Target, a plasmid stabilization protein from Hyphomicrobiales: MRAVVFTHHARSDLRRIMRFIARRSRSKALAETFIAAALARCHRMAVRATEVGRPRPDLGPGYRSLPFGRYLIIHCYEPDRLVIVRILSAYLNADPNAIRAADDDPDDA

Starting binder, a nanobody: QVQLVESGGGLVQAGGSLRLSCAASGFTSGPIIMAWYRQAPGKEREWVAAIVMVDGTTKYADSVKGRFTISRDNAKNTVYLQMNSLKPEDTAVYYCYVLASGDYWGQGTQVTVSA

Modelled complex:
Amino acid sequence: MRAVVFTHHARSDLRRIMRFIARRSRSKALAETFIAAALARCHRMAVRATEVGRPRPDLGPGYRSLPFGRYLIIHCYEPDRLVIVRILSAYLNADPNAIRAADDDPDDA
Amino acid sequence: QVQLVESGGGLVQAGGSLRLSCAASGFTSGPIIMAWYRQAPGKEREWVAAIVMVDGTTKYADSVKGRFTISRDNAKNTVYLQMNSLKPEDTAVYYCYVLASGDYWGQGTQVTVSA
């Protein structure tokens, strides 16, 4: 079973999403509910026998994306962990430079 | 154009049940969360129940846990609130709330629970 690791940028992405939902809905409960759902999805991705998500060679070798509503979970599978690199709005074009900066910092797990 | 259509409110005696519906349409991207809020006279609007549209994860306010159930039909972008064991303190205007790229409120539907 792979451990789930969030990069610095992925953690920042989650905080931004939490703040967006809490501000717009005026409800911390709604924001927490969505974040819990997103985290649960990442853990299910790590438990699966097969690697999930669409390969993303345009972002670099090993990168995959999985839709989660209007968001994309950008991730990489490693032998003993699943690295969550970014969680971005599907409206945004993924910028390879922004994503490369995030994928090298697993020690914040 | 974004449109929310609420239905199902009304007058019911304590211990009774009601089912609210909120159909959402006109979004360019699908809703992230749909939720129900309520506002009793003289009180601030409060969250009641929420559902994450992508996977159906739900959460409830403590005051309604075990009595209310939120559910969804993603094909119709519709959520339902089944309200059982209603109490007079559940009397309020119930609002559908949708978060997508923007946020949207329904016009509200009155639920009145008589003793």

The site is mostly helical. It offers hydrophobic side chains from target I21, L30, F34 and A37, with F68 on a strand, among polar residues such as S25 and T33 and the arginines R24, R41, R44 and R70. The nanobody meets it with all three CDR loops and the framework residues Y37 and W47. Residues are numbered sequentially along each chain, not by an antibody scheme.

All structures and outcomes are computed, not measured, with each effect coming from a comparison of predicted complexes. Each candidate is built on the running best, initially the starting binder, and judged against it.

## Candidate 1: position 55

D55->S, in CDR2, is predicted to be tolerated. The aspartate only grazes target A37, R44 and F68, and the serine rests against F68. The lost charge apparently contributes little from here. The running best is unchanged.

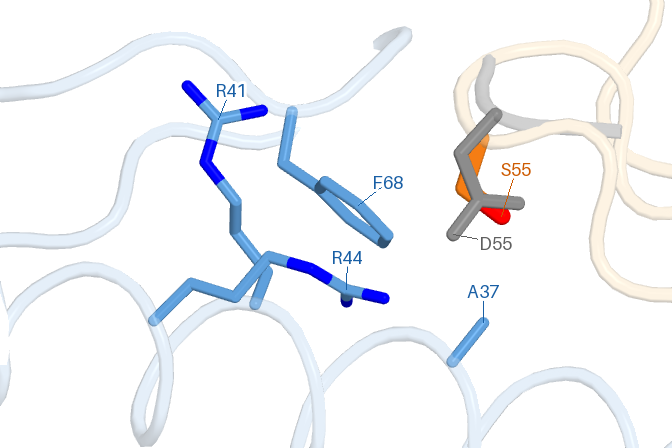
D55->S near target A37, R41, R44 and F68, with the old side chain gray, the new one orange and the target's residues blue. Only one of the repeated predictions is pictured each time, with dashes for its possible hydrogen bonds; a bond that most other predictions lack is treated as absent in the text.

## Candidate 2: positions 32 and 103

With I32->V in CDR1 and D103->N in CDR3, computed binding goes down sharply, and no reliable pose emerges. Binder I32 lies against target F34, R70 and Y71, while D103 forms a salt bridge with target R24. Valine trims a methyl group from the first contact and asparagine removes the charge from the second. Either could be responsible, and neither is kept.

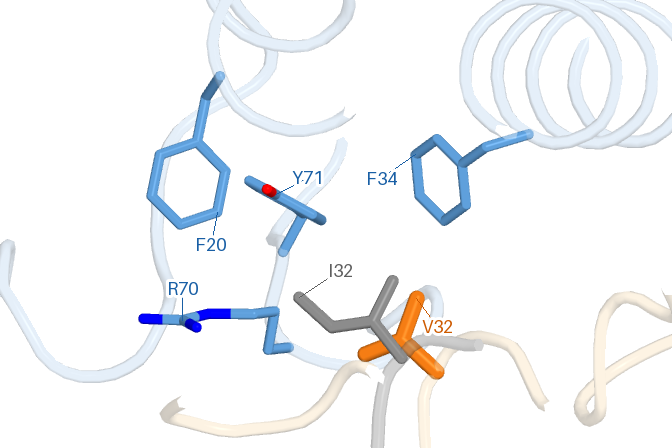
I32->V with target F20, F34, R70 and Y71.

## Candidate 3: positions 57 and 103

The pair T57->D and D103->G is strongly disfavored by the calculation, which cannot place the binder with confidence. In CDR2, aspartate puts a charge where threonine touches the nonpolar target A37. Glycine removes the side chain that pairs with target R24. This is the second discarded candidate to lack an acid at 103, which is suggestive, but both carry another substitution.

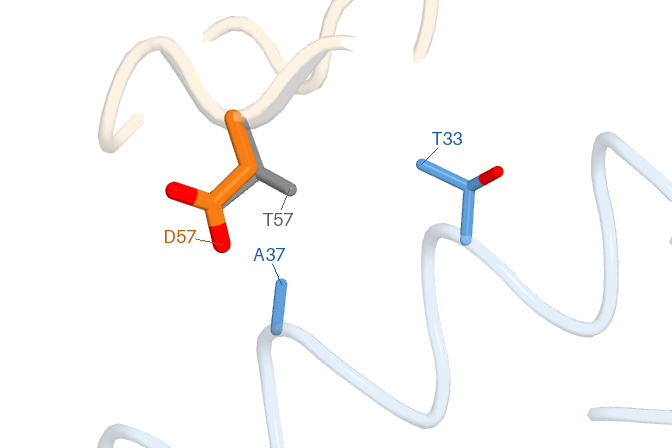
T57->D, overlaid on the earlier design's pose, with target T33 and A37.

## Candidate 4: position 28

T28->S leaves predicted affinity about where it was. Neither side chain at this CDR1 position makes lasting contact with the target, so losing a methyl group has little to disturb. The starting binder remains the running best.

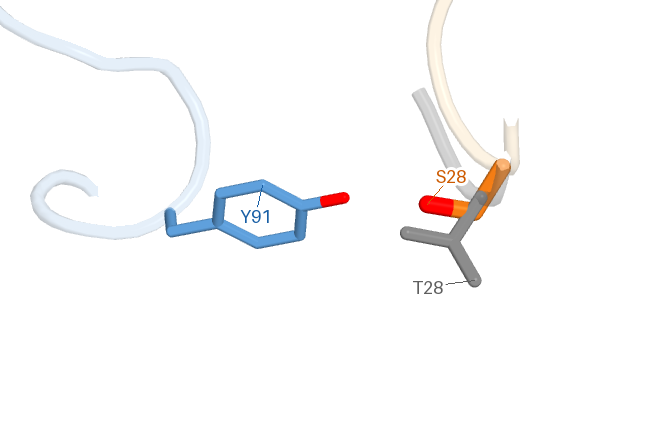
T28->S with target Y91.

## Candidate 5: position 32

I32->W is predicted to be severely damaging and is rejected. The modelled complex no longer has a dependable pose. Tryptophan might seem a natural partner for target F34 and Y71, but its rigid double ring is probably too large for the space isoleucine occupies between them and target R70.

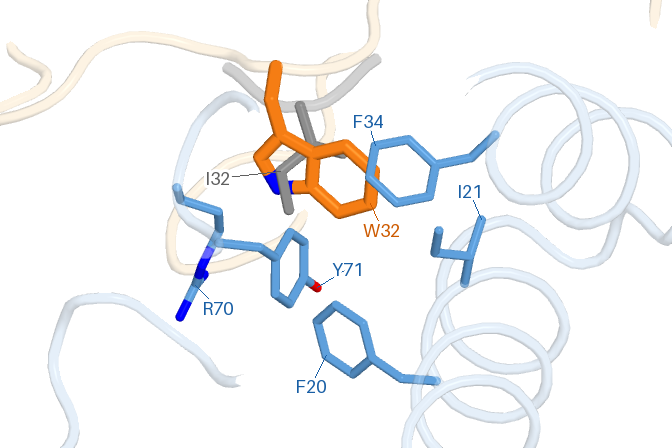
I32->W, overlaid on the earlier design's pose, with target F20, I21, F34, R70 and Y71.

## Candidate 6: position 97

After Y97->L, at the base of CDR3, computed binding holds roughly steady. Tyrosine hydrogen-bonds to the backbone of target R24 and S25 and leans on S25 and L30, whereas leucine keeps only the packing on S25. Binder A35 and T57 also lose touch with target L30 and A37. The hydrogen bonds thus appear dispensable when a sizeable nonpolar side chain stays in place. With no gain, the running best keeps tyrosine.

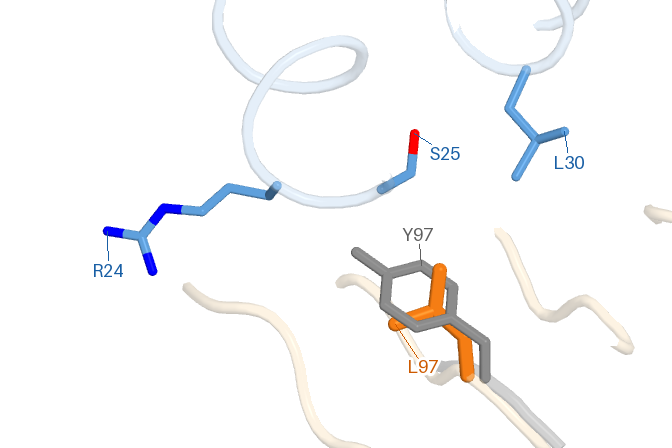
Y97->L with target R24, S25 and L30.

## Candidate 7: positions 32 and 58

Predicted affinity falls steeply with I32->Y and T58->L, and the pair is dropped. No convincing pose remains. Binder T58, in CDR2, only brushes target T33, while I32 is well engaged. Crowding by another aromatic ring at 32 would fit the tryptophan result, although the leucine may share the blame.

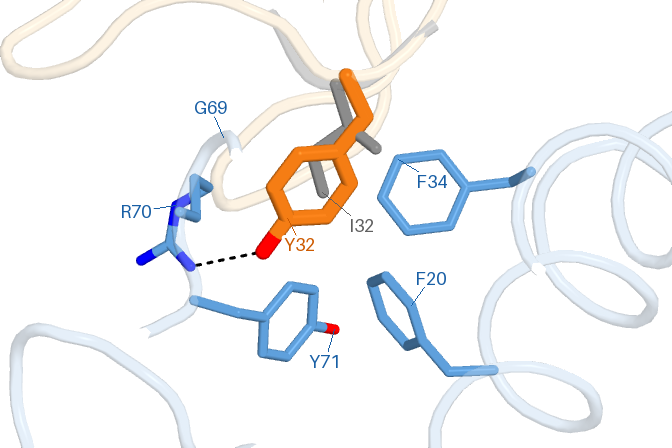
I32->Y with target F20, F34, G69, R70 and Y71.

## Candidate 8: position 55

D55->E makes no clear difference to the modelled interaction. The longer glutamate forms salt bridges with target R41 and R44 and packs against A37, R41 and F68. Meanwhile, binder I33 loses its contact with target F34, and binder Y37 its hydrogen bond to the target S25 backbone. These losses may cancel the gains, so an attractive local contact must be weighed against the whole interface. The substitution is not carried forward.

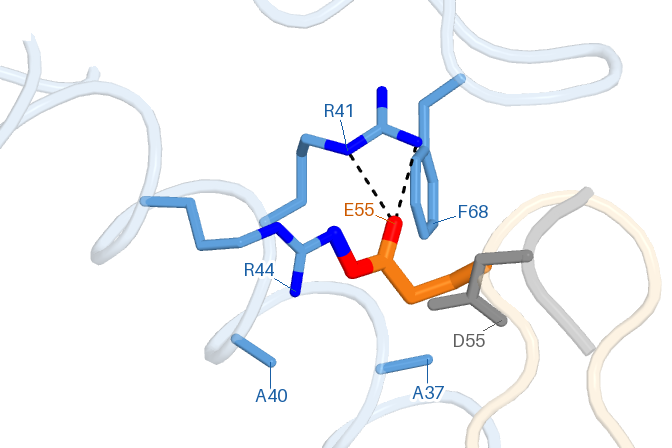
D55->E with target A37, A40, R41, R44 and F68.

## Candidate 9: position 97

Y97->N makes the modelled interaction much weaker, and the running best stands. The binder's placement becomes uncertain. Asparagine can form hydrogen bonds, but it is short and polar. Since leucine is tolerated, the likely deficit is nonpolar bulk beside target S25 and L30.

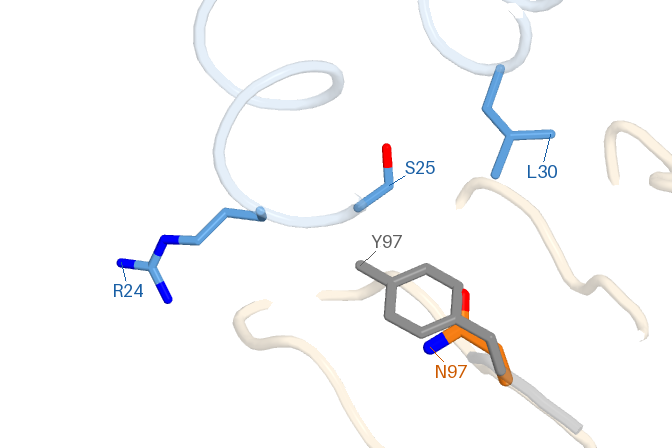
Y97->N with target R24, S25 and L30.

## Candidate 10: position 54

V54->D, in CDR2, is predicted to be advantageous and becomes the running best. Valine sits against target F68 and G69, whereas aspartate forms salt bridges with target R41 and R44. The pose shifts as well. Binder I32 leaves target R70 and takes up F68 and G69, binder I33 gains target T33, and binder A35 and A50 move off target L30.

Glutamate at 55 reaches the same arginines with no predicted benefit. Position 54 may serve better because the shifted pose allows the charges to pair while I32 covers the surface that valine gives up.

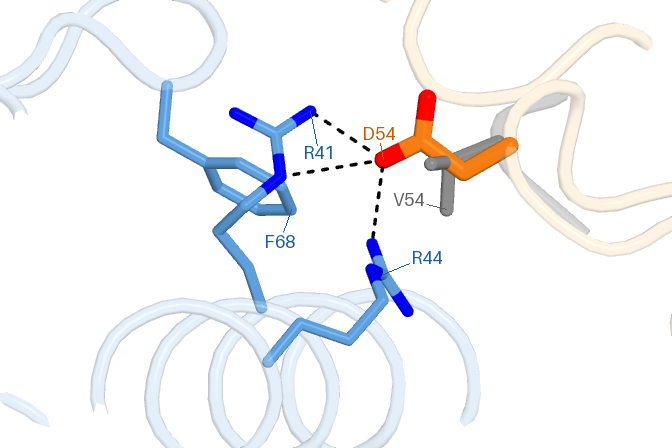
V54->D, with the old binder overlaid on the new pose, beside target R41, R44 and F68.

## Candidate 11: position 101

Computed binding drops a long way with S101->G, in CDR3, so serine stays. The backbone hydrogen bond from this position switches from target Y91 to target R70. That exchange alone does not explain so large a loss. Glycine may make the loop too flexible, and it offers no side chain for packing.

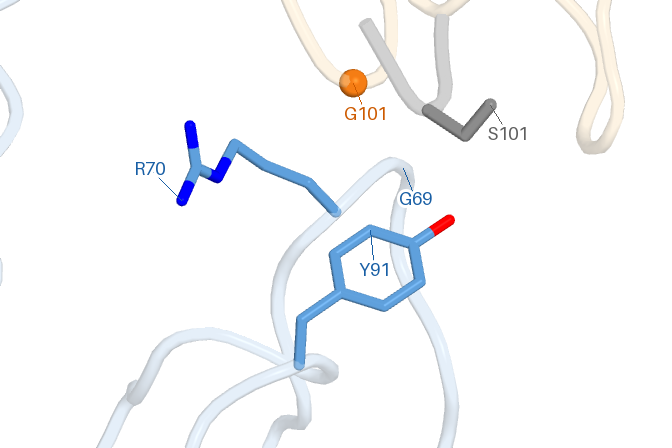
S101->G with target G69, R70 and Y91.

## Candidate 12: position 32

The calculation strongly disfavors I32->L, which is set aside. Leucine still touches target F34 and G69 but misses F68. Binder I33, L99 and S101 lose their respective contacts with target T33, F34 and Y91. Binder A50 gains target L30 and binder D54 gains target F68, apparently too little to compensate. Leucine and isoleucine are the same size but branch at different carbons, which suggests that this position depends on shape as well as hydrophobicity.

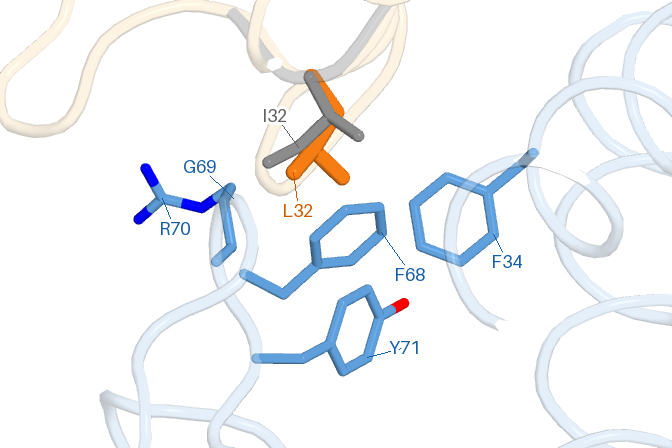
I32->L, with the old binder overlaid on the new pose, beside target F34, F68, G69, R70 and Y71.

## Candidate 13: positions 33 and 101

Together, I33->Y and S101->Q are predicted to be very damaging, and neither is retained. No trustworthy pose is found. In CDR1, tyrosine may overfill the place of I33 against target T33 and F34. Glutamine adds a long polar side chain where the S101 backbone bonds to target Y91. Their effects cannot be separated.

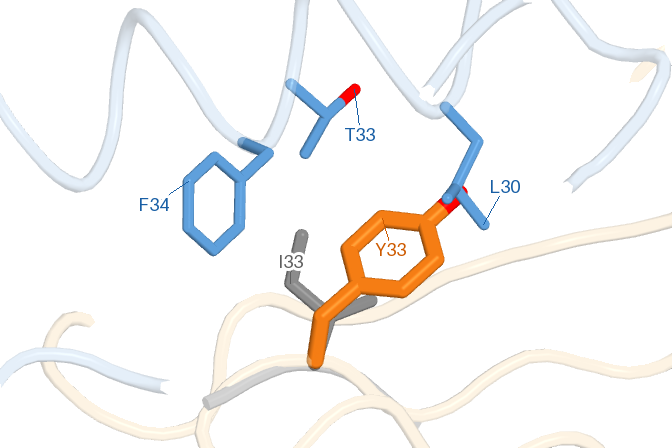
I33->Y, overlaid on the earlier design's pose, with target L30, T33 and F34.

## Candidate 14: position 101

With S101->V, predicted affinity rises, and valine joins D54 in the running best. The backbone hydrogen bond to target Y91 gives way to packing against Y91 and R70. An aromatic ring and the hydrocarbon stem of an arginine both suit a compact nonpolar neighbor. Valine also restricts backbone motion, which may help explain why it fares so differently from glycine.

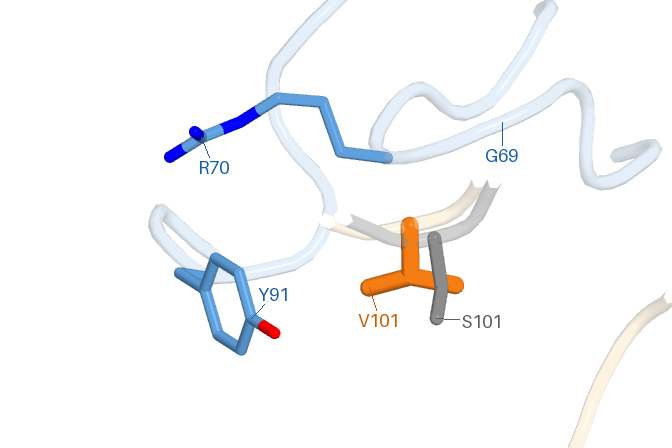
S101->V with target G69, R70 and Y91.

## Candidate 15: position 103

D103->E is about neutral for computed binding. Glutamate preserves both the packing and the salt bridge with target R24, although binder Y97 loses contact with target S25. The flexible arginine seems able to meet an acid of either length. The running best keeps aspartate.

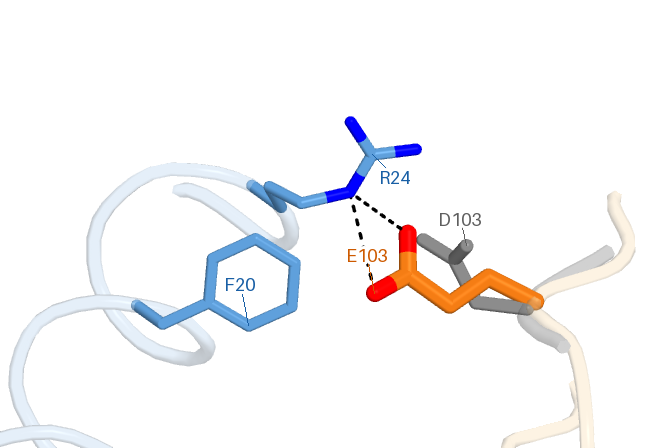
D103->E with target F20 and R24.

## Candidate 16: position 32

On the current running best, I32->W sends predicted affinity far down and is again rejected. Isoleucine now lies against target F34, F68 and G69, and replacing it leaves no credible pose. The shifted arrangement seems to offer no more room for tryptophan than the original one.

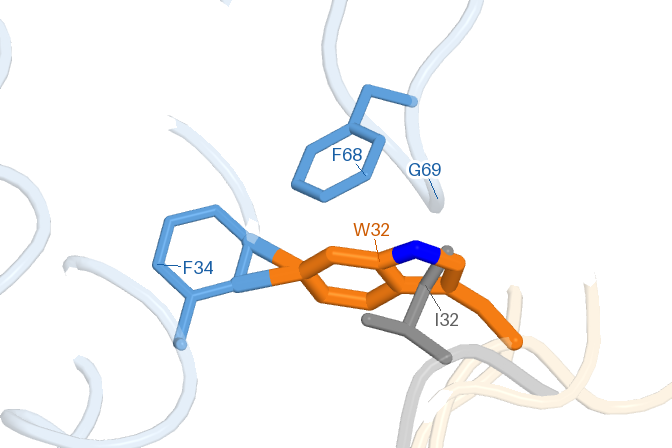
I32->W with target F34, F68 and G69.

## Candidate 17: positions 50 and 103

The modelled interaction gets stronger with A50->N and D103->E, and both enter the running best. Alanine at 50, in CDR2, has no steady contact in this pose, while asparagine reaches target T33, packing against it and forming a hydrogen bond. Binder K59 also gains contact with target A29, and E103 maintains the salt bridge to target R24. Because D103->E alone is neutral on the same background, the gain probably comes from asparagine, though it is not tested without the glutamate.

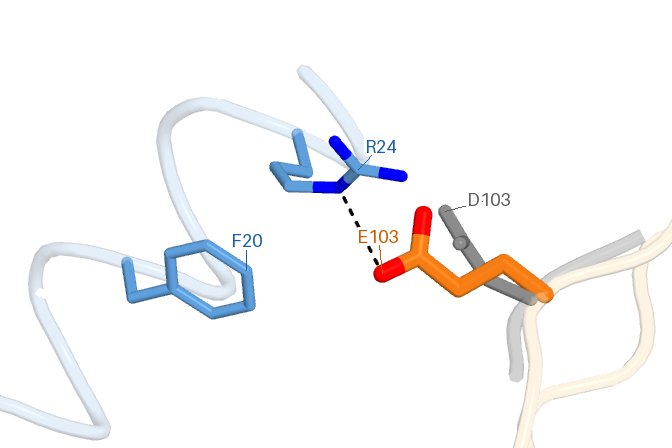
D103->E with target F20 and R24.

## Candidate 18: position 97

Y97->R brings a large fall in computed binding and is not kept. In place of tyrosine's packing on target S25 and L30, arginine puts a positive charge close to target R24. Binder Y37, W47 and L99 lose contact with target S27, L30 and I21, respectively, although binder N50 and L99 pick up L30. Repulsion probably adds to the cost of removing nonpolar bulk, the same loss seen with asparagine.

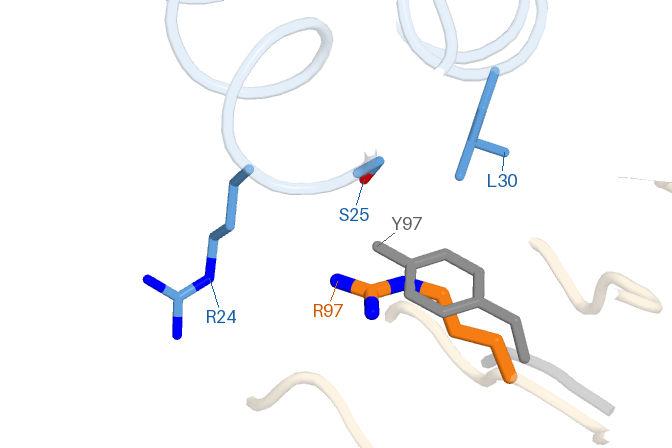
Y97->R with target R24, S25 and L30.

## What the predictions favor

The overall best is candidate 17, which carries A50->N, V54->D, S101->V and D103->E. Its predicted binding is far better than that of the starting binder, and its interface is modelled with confidence.

Final sequence: QVQLVESGGGLVQAGGSLRLSCAASGFTSGPIIMAWYRQAPGKEREWVANIVMDDGTTKYADSVKGRFTISRDNAKNTVYLQMNSLKPEDTAVYYCYVLAVGEYWGQGTQVTVSA

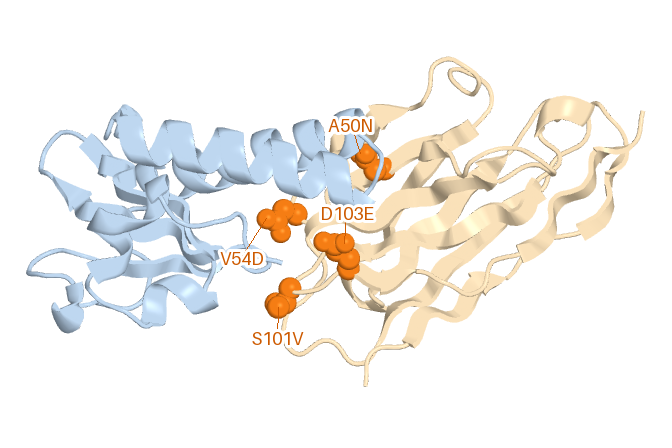
The whole final complex, with the target pale blue, the binder pale orange and the side chains that differ from the start as orange spheres.

The predictions favor a closely fitted hydrophobic center. Binder I32 covers target F34, F68 and G69, and no replacement tried does as well. Binder I33, V52 and L99 extend this packing over target I21, L30, F34 and A37, while framework Y37 and W47 cover target S27 and L30. Position 97 suits a large, mainly nonpolar side chain, tyrosine or leucine, and position 101 suits valine against target R70.

Around that center, the predictions favor well-placed polar partners: aspartate at binder 54 for target R41 and R44, either acid at 103 for target R24, and probably asparagine at 50 for target T33. Binder K59 adds a salt bridge to target E32, while positions 28 and 55 are indifferent to the substitutions tried. The changes to avoid are enlarging or reshaping I32, placing a small polar or positive side chain at 97, and putting glycine at 101. Removing the charge at 103 also looks risky, though it is seen only alongside other substitutions.